# Sequence variants of a minibinder against the nucleotide exchange factor GrpE

The target is the nucleotide exchange factor GrpE from Candidatus Pacearchaeota archaeon, possibly a single domain of it.

Target sequence: MEFDLDMDSGFDWGFTTASADEVEHVKQQSEAINKVVEGSDTVQQHLTGLDTKLEEILSVTRQSWTEQLDQRKVEIEAENKTKFDKLEKMIVPLLQNLAKSSDDPYIYWPKRKQIIEAQMQKILSITRG

Starting binder sequence: DDYIKINKEKIQAAMDEIRNALKNRGSSDAMKELVKAIIRFLAILMGEDLSEEEIEKLAAKFL

In silico complex, binder last:
């Protein structure tokens, strides 16, 4: 590999007098294109870095939402089990008492409507509580 | 007013429905079915004749 850099060749790059301006214009245009290309590459690197950070944020956010949904499912299941147990403890004694009653179709129940309405409020507090 | 007449067939059916709902506590609709069964049972004890639509409306208020 040889460089053709002898003194006569290098210093004889004299201008044909009319082309000096054309050479400078081409050089300036080449430099402007290079600057645009460098600027574009730098912007592309910043955009790629932003995309990577955005993907990391979305991944962490998605994992956090999944963990919160799983925890909420466990809490809902435990709440439902507790509500079921409370309703069972409330209603089973009434069923047992009615099963023990005689063949007489009549039941003596003083304040029946008031008592049932109070039980309905307890059911409401259990189911919505 | 202190005495109520209970249709034993209706009350037995309502009691069985509550027992079945308590047995099926693992289903996705288990709480809704239990609340409906309890409302039907209490309606019978109050002497109320509730339609299925009215029972559904009441159950929705509890859920």
């Amino acid at each position: 590999m040889e460089f053709d850099l002898d003194m006569d060749s290098g210093f004889d790059w004299g201008f044909t007098t009319a082309s000096a301006d054309e050479v400078e214009h081409v050089k300036q245009q080449s430099e402007a294109i290079n600057k645009v290309v460098e600027g574009s590459d730098t912007v592309q690197q910043h955009l790629t870095g932003l995309d990577t950070k955005l993907e990391e944020i979305l991944s962490v956010t998605r994992q956090s939402w999944t963990e919160q949904l799983d925890q909420r499912k466990v809490e809902i299941e435990a709440e439902n089990k507790t509500k079921f147990d409370k309703l069972e403890k409330m209603i089973v004694p009434l069923l047992q008492n009615l099963a023990k009653s005689s063949d007489d179709p009549y039941i003596y129940w003083p304040k029946r409507k008031q008592i049932i309405e109070a039980q309905m409020q307890k059911i409401l507090s259990i189911t919505r509580g | 007013d202190d005495y109520i007449k209970i249709n034993k067939e209706k009350i037995q059916a309502a009691m069985d429905e509550i027992r079945n709902a308590l047995k099926n506590r693992g289903s996705s609709d288990a709480m809704k079915e239990l609340v409906k069964a309890i409302i039907r049972f209490l309606a019978i004890l109050m002497g109320e004749d509730l339609s299925e639509e009215e029972i559904e409306k009441l159950a929705a208020k509890f859920l």

All structures and outcomes described here were computed by a structure prediction model; none was measured in an assay.

## L34F + F41Y

This variant changed two residues of binder helix 2, L34 to phenylalanine and F41 to tyrosine. It was predicted to impair binding severely, and the starting design remained the incumbent. In that design L34 lay against F84 and L87 of the target, and F41 against I91, L94, L95 and L98. The model could not place the variant reliably, so its new contacts are unknown. Tyrosine's polar hydroxyl may have suited the nonpolar surface around F41 poorly, but the two substitutions cannot be separated.

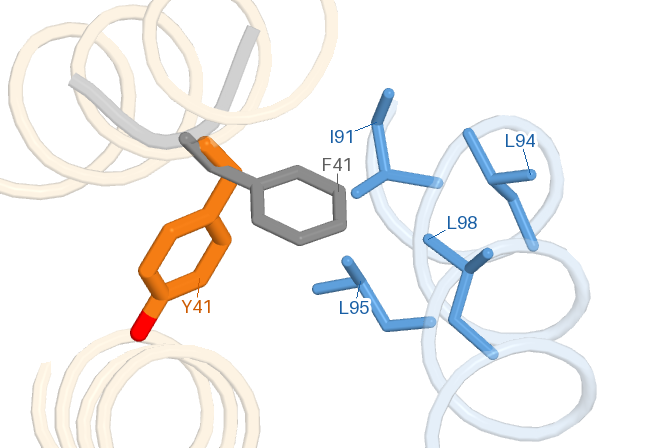
Close-up of F41Y, with the old side chain in gray, the new one in orange and target residues I91, L94, L95 and L98 in blue. Only one of the repeated predictions is pictured each time, with dashes for its possible hydrogen bonds; the text goes by what most predictions agree on, which may be fewer bonds.

## L42F

Here a single leucine in binder helix 2 became phenylalanine. The variant scored above the starting design and became the incumbent, carrying L42F forward. L42 had touched the target's I116 and M120; F42 kept both and also reached I91, Q119 and I123. Elsewhere, binder K8 formed a salt bridge with D103 and M31 met L87, while L45 lost L98. The larger aromatic ring probably covered more of this largely nonpolar surface, a gain that can be assigned to this one substitution.

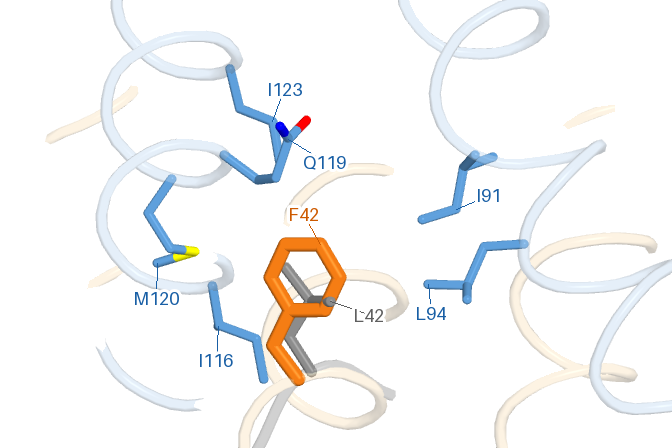
Close-up of L42F with target residues I91, L94, I116, Q119, M120 and I123.

## L34K + L63H

L34 in helix 2 became lysine, and L63, at the binder's C-terminal end, became histidine. The calculation strongly disfavored the pair, and the incumbent stood. L34 had rested on the target's F84 and L87, whereas L63 had made only light contact with R128. Again no dependable placement was obtained. A likely reason is that lysine brought a positive charge to a position that had faced nonpolar side chains, though the contribution of L63H was not isolated.

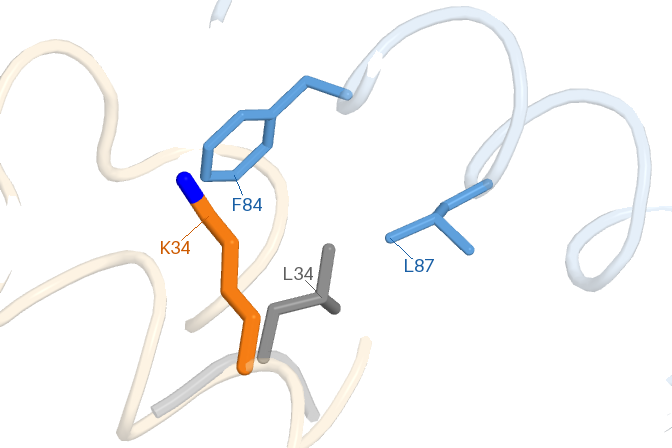
Close-up of L34K, laid onto the earlier design's pose, with target residues F84 and L87.

## L45M

This variant exchanged L45, in binder helix 2, for methionine. It was predicted to bind about as well as the incumbent, which was retained. Both side chains lay against the target's W109, and the backbone at position 45 kept its hydrogen bond to R112. Two contacts elsewhere disappeared: the salt bridge from K8 to D103 and the touch of F42 on I123. Leucine and methionine are both nonpolar and similar in size, which probably accounts for the even result.

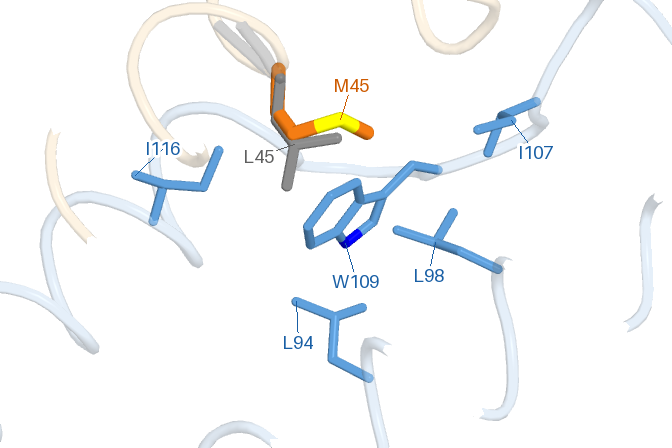
Close-up of L45M with target residues L94, L98, I107, W109 and I116.

## K5L + R25A

Two loop residues lost their positive charges, K5 to leucine and R25 to alanine. The variant was expected to be a much weaker binder, so the incumbent stayed in place. L5 kept the contact with the target's Y106 and added P105. A25 still touched F84 but could not maintain the salt bridge that R25 had formed with D85 and E88. K8, M15 and A30 also lost contacts with D103, A99 and F84 respectively, while I38 gained I91. The missing positive charge beside two acidic residues is the likeliest cause, although the substitutions were tested together.

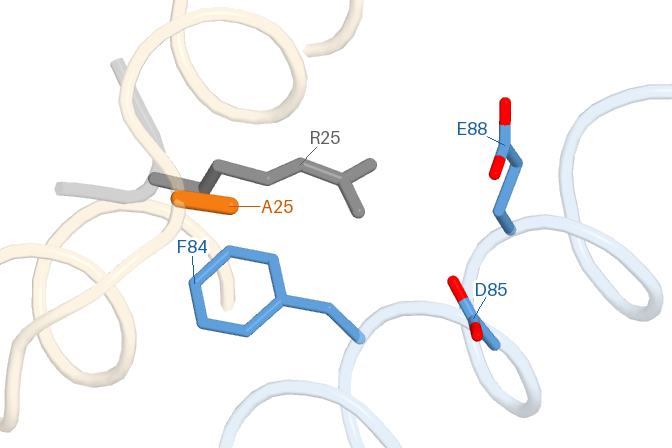
Close-up of R25A with target residues F84, D85 and E88.

## D2A + F62G

D2, in the N-terminal loop, became alanine, and F62, in helix 3, became glycine. This was a poorer predicted binder than the incumbent, which was kept. A2 preserved every listed contact of D2: Y108, P110 and a backbone-backbone hydrogen bond with W109. G62 retained only its backbone hydrogen bond to T127, losing F62's contacts with M120, I123 and L124. New touches by I38 on I123 and I39 on M120 did not make up the difference. Glycine's lack of a nonpolar side chain probably mattered most, but D2A was not tested alone.

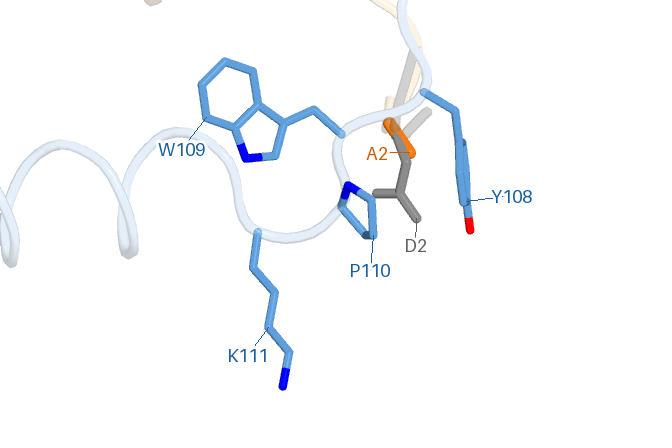
Close-up of D2A with target residues Y108, W109, P110 and K111.

## D2N + I4L + I6P + E17T

Three of these substitutions fell in the N-terminal loop, and E17T lay in helix 1. Together they were predicted to impair binding, and none was carried forward. N2 reproduced the contacts of D2. L4 kept its backbone-backbone hydrogen bond with the target's I107 and its contacts with I107 and R112, while adding W109. P6 still met I107 but lost the backbone-backbone hydrogen bond with P105. Position 17 had no lasting target contact in either form. Elsewhere, M15 lost A99 and F41 lost I91, while I38 gained I91 and L45 gained L98. These mixed changes do not show which substitution was responsible.

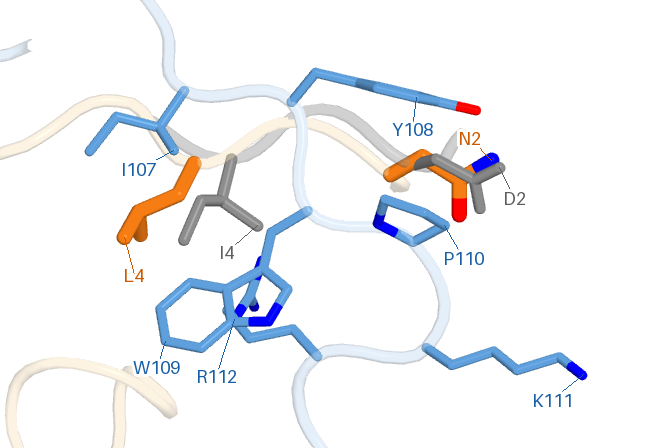
Close-up of D2N and I4L with target residues I107, Y108, W109, P110, K111 and R112.

## K8W + Q12R

This variant altered two helix 1 residues, K8 to tryptophan and Q12 to arginine. It was favored by the calculation and became the incumbent, with both substitutions retained alongside L42F. K8 had formed a salt bridge with the target's D103. W8 gave that up, lay against L98, S101, S102 and I107, and hydrogen-bonded through its side chain to the backbone of S102 and D104. R12 brushed S102, where Q12 had made no lasting contact. Tryptophan's large aromatic surface may have more than replaced the lost charge pairing, though Q12R could have contributed.

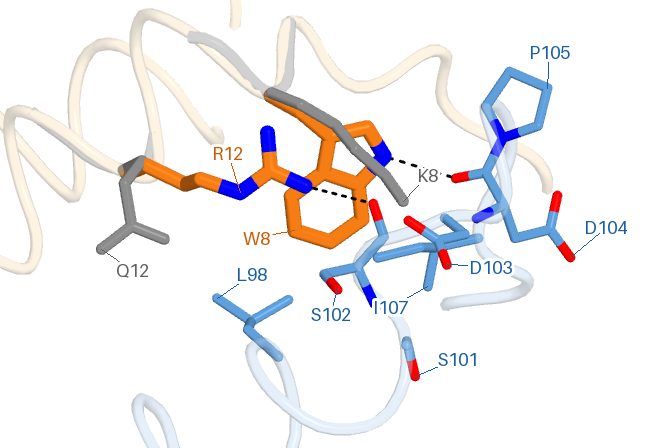
Close-up of K8W and Q12R with target residues L98, S101, S102, D103, D104, P105 and I107.

## K5Q + M15F + G47A + K61P

Substitutions were made in two loops (K5Q, G47A), helix 1 (M15F) and helix 3 (K61P). The combination scored far below the incumbent and was not adopted. Q5 kept Y106 of the target, F15 kept L95 but lost A99, and A47 lost a slight contact with R112. P61 touched R128 but no longer made the backbone hydrogen bond to it. Neighboring F62 lost M120, I123 and L124. V35, I38 and L45 gained T127, I123 and L98 respectively. The loss of nonpolar contact around F62 is a plausible cause, but four simultaneous changes leave the blame undivided.

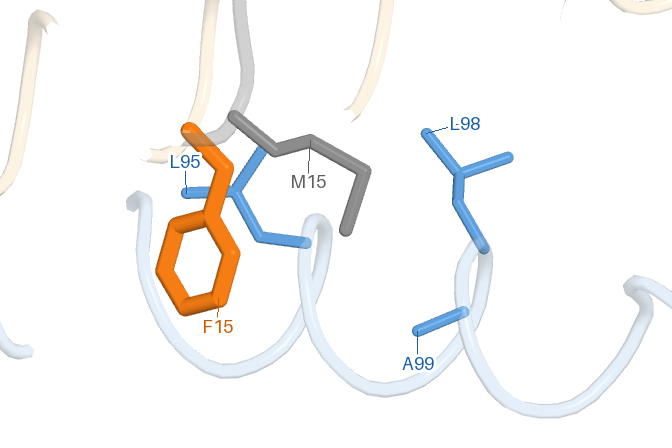
Close-up of M15F with target residues L95, L98 and A99.

## K61R

At position 61 in helix 3, lysine was replaced by arginine. The calculation put this variant level with the incumbent, which was left unchanged. The backbone hydrogen bond to the target's R128 persisted, and L45 gained a contact with L98. Both side chains are long and positively charged, so little change would be expected.

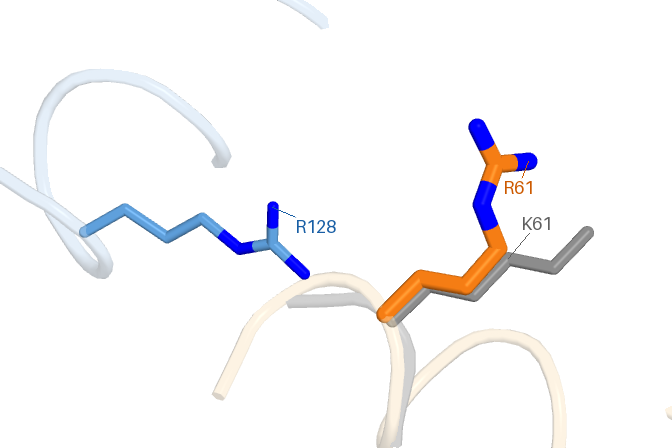
Close-up of K61R with target residue R128.

## Y3H + M46F

Y3, in the N-terminal loop, became histidine, and M46, in helix 2, became phenylalanine. The pair was a poorer predicted binder, and the incumbent was retained. H3 still lay against the target's Y108. F46 kept K113 and I116, added E117 and made a backbone hydrogen bond to R112, while F42 gained L94. On contacts alone the variant looked richer, so they do not explain its lower ranking.

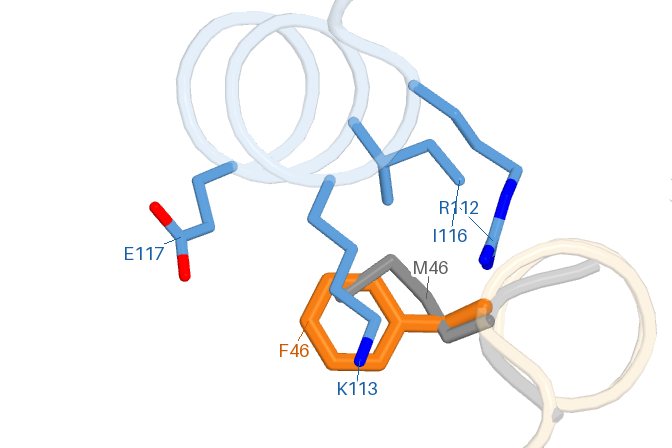
Close-up of M46F with target residues R112, K113, I116 and E117.

## D1S + D2N

The first two residues of the binder, both aspartates in the N-terminal loop, became serine and asparagine. The variant was predicted to improve binding and became the incumbent, so S1 and N2 joined F42, W8 and R12. Position 1 had no lasting target contact before or after. N2 kept the contacts of D2 with Y108 and P110, together with the backbone-backbone hydrogen bond with W109. Two negative charges were removed, but the contacts give no reason for the gain.

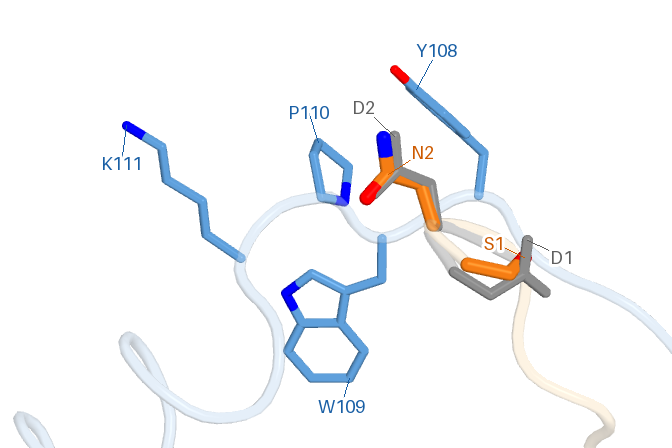
Close-up of D2N and D1S with target residues Y108, W109, P110 and K111.

## I4L + I6P + V35I + F41L

This variant returned to two N-terminal loop substitutions, I4L and I6P, now joined by V35I and F41L in helix 2. It scored above the incumbent and replaced it, and all four changes were retained. L4 kept the contacts of I4 with the target's I107, W109 and R112. P6 kept I107 but gave up the backbone-backbone hydrogen bond with P105. I35 made a firmer contact with T127, whereas L41 kept only L98 and shed I91, L94 and L95. I39 and M46 gained M120 and E117. Isoleucine's slightly greater size may have helped at position 35, but the gain belongs only to the set.

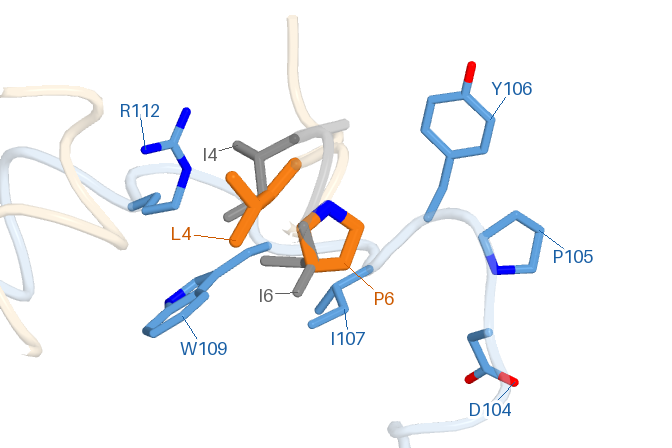
Close-up of I4L and I6P with target residues D104, P105, Y106, I107, W109 and R112.

## L22I

In helix 1, L22 was replaced by isoleucine. The predicted binding was essentially unchanged, and the incumbent kept L22. The leucine had touched the target's F84 and E88; the isoleucine kept only E88. These side chains are equally nonpolar and equal in size, which may be why the lost contact carried little weight.

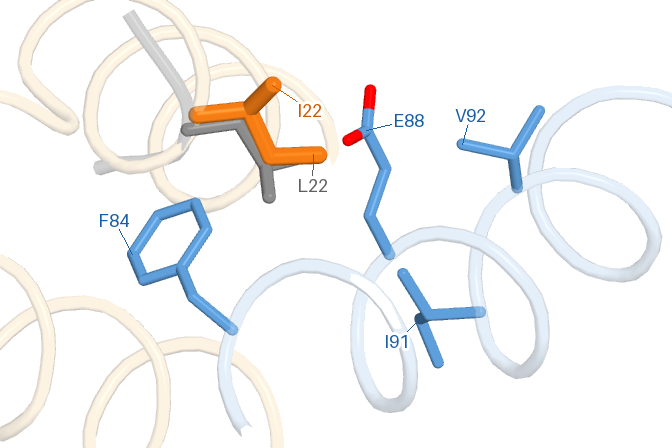
Close-up of L22I with target residues F84, E88, I91 and V92.

## N2D + W8Q

This variant restored aspartate at position 2 and put glutamine in place of W8 in helix 1. It ranked about the same as the incumbent, which was not replaced. D2 made the same contacts as N2. Q8 lost L98, I107 and the hydrogen bond to D104, but its side chain hydrogen-bonded to the backbone of S101 and S102 and still lay against S102. Binder I11 also gained L98. The polar glutamine may have offset the loss of aromatic surface through these hydrogen bonds.

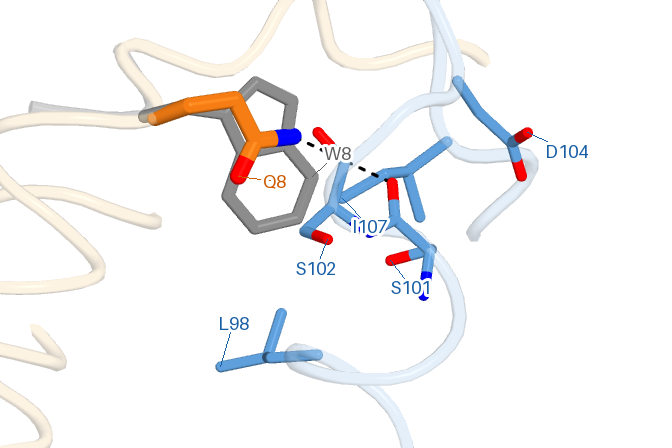
Close-up of W8Q with target residues L98, S101, S102, D104 and I107.

## L4I + W8Q + R25Q + F42L

These substitutions affected two loop residues (L4I, R25Q), helix 1 (W8Q) and helix 2 (F42L). The set was expected to be a far weaker binder, and the incumbent stood. I4 lost the target's W109, and Q8 this time only grazed P105. Q25 touched F84 without the salt bridge to D85 and E88, and L42 was left with I116 alone. I39 and M46 lost M120 and E117, while L45 gained L94. Loss of charge at 25 and of aromatic bulk at 42 probably both contributed, in proportions the variant cannot reveal.

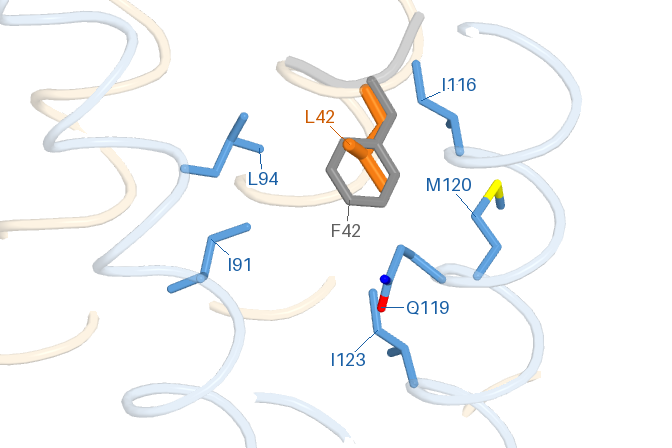
Close-up of F42L with target residues I91, L94, I116, Q119, M120 and I123.

## L4D + A21M

L4, in the N-terminal loop, became aspartate, and A21, in helix 1, became methionine. The variant scored below the incumbent and was not adopted. D4 kept the backbone-backbone hydrogen bond with the target's I107 and gained a salt bridge with R112, but lost L4's side-chain contacts with I107 and W109. M21, like A21, met F84 only lightly. W8 lost its hydrogen bond to S102, L22 lost F84 and M46 lost E117. A charged group probably replaced nonpolar contact at a cost the new salt bridge did not cover, though A21M may have contributed.

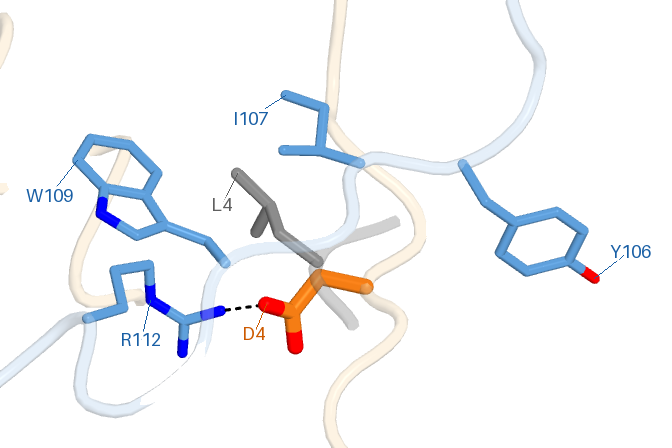
Close-up of L4D with target residues Y106, I107, W109 and R112.

## The final design

The overall best design was therefore the incumbent carrying D1S, D2N, I4L, I6P, K8W, Q12R, V35I, F41L and L42F. It was predicted to bind far better than the starting design.

Final binder sequence: SNYLKPNWEKIRAAMDEIRNALKNRGSSDAMKELIKAIIRLFAILMGEDLSEEEIEKLAAKFL

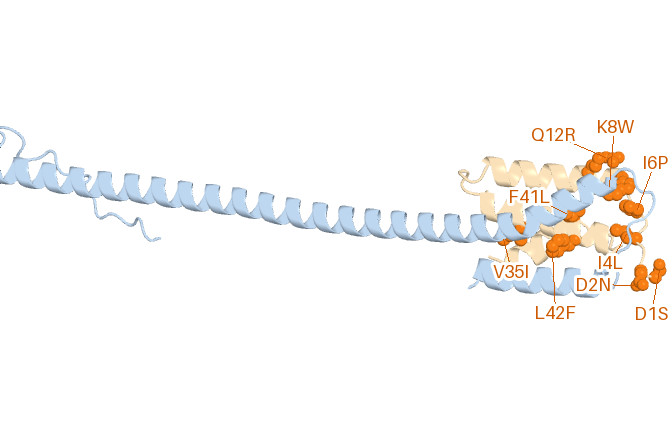
The whole final complex, with the target in pale blue, the binder in pale orange and the side chains that differ from the start as orange spheres.

## What this target wants from a binder

The clearest lesson concerns position 42. The predictions favor phenylalanine there, against the target's I91, I116, Q119, M120 and I123, and this substitution was favored on its own. Nearby, F62 offers aromatic surface to M120, I123 and L124; both variants in which those contacts vanished ranked lower, though each carried other changes.

At the F84 end of the interface, the predictions favor leucine at 34 and arginine at 25. Phenylalanine and lysine at 34 both appeared in heavily disfavored variants, as did alanine and glutamine at 25, which lost the salt bridge with D85 and E88. None of these was tested alone.

In the N-terminal loop, position 4 appears to want a nonpolar side chain beside I107 and W109, with its backbone paired to I107; aspartate is best avoided. Proline at 6 appeared in one favored and one disfavored set, so its value remains open. At position 8, tryptophan came in with a gain, yet glutamine later ranked level in one variant, so an aromatic there is not clearly required.

Some positions seem tolerant: methionine at 45, isoleucine at 22 and arginine at 61 changed little. Proline at 61 is a greater risk, having accompanied the loss of F62's contacts. Leucine at 41 belonged to a favored set and tyrosine to a strongly disfavored one, which hints at a nonpolar preference.

Overall, the predictions favor broad nonpolar and aromatic cover over the I91–I123 surface, a positive charge facing D85 and E88, and a loop paired with the backbone of I107 and W109. They also caution against counting contacts alone, since M46F, combined with Y3H, gained several and still ranked lower.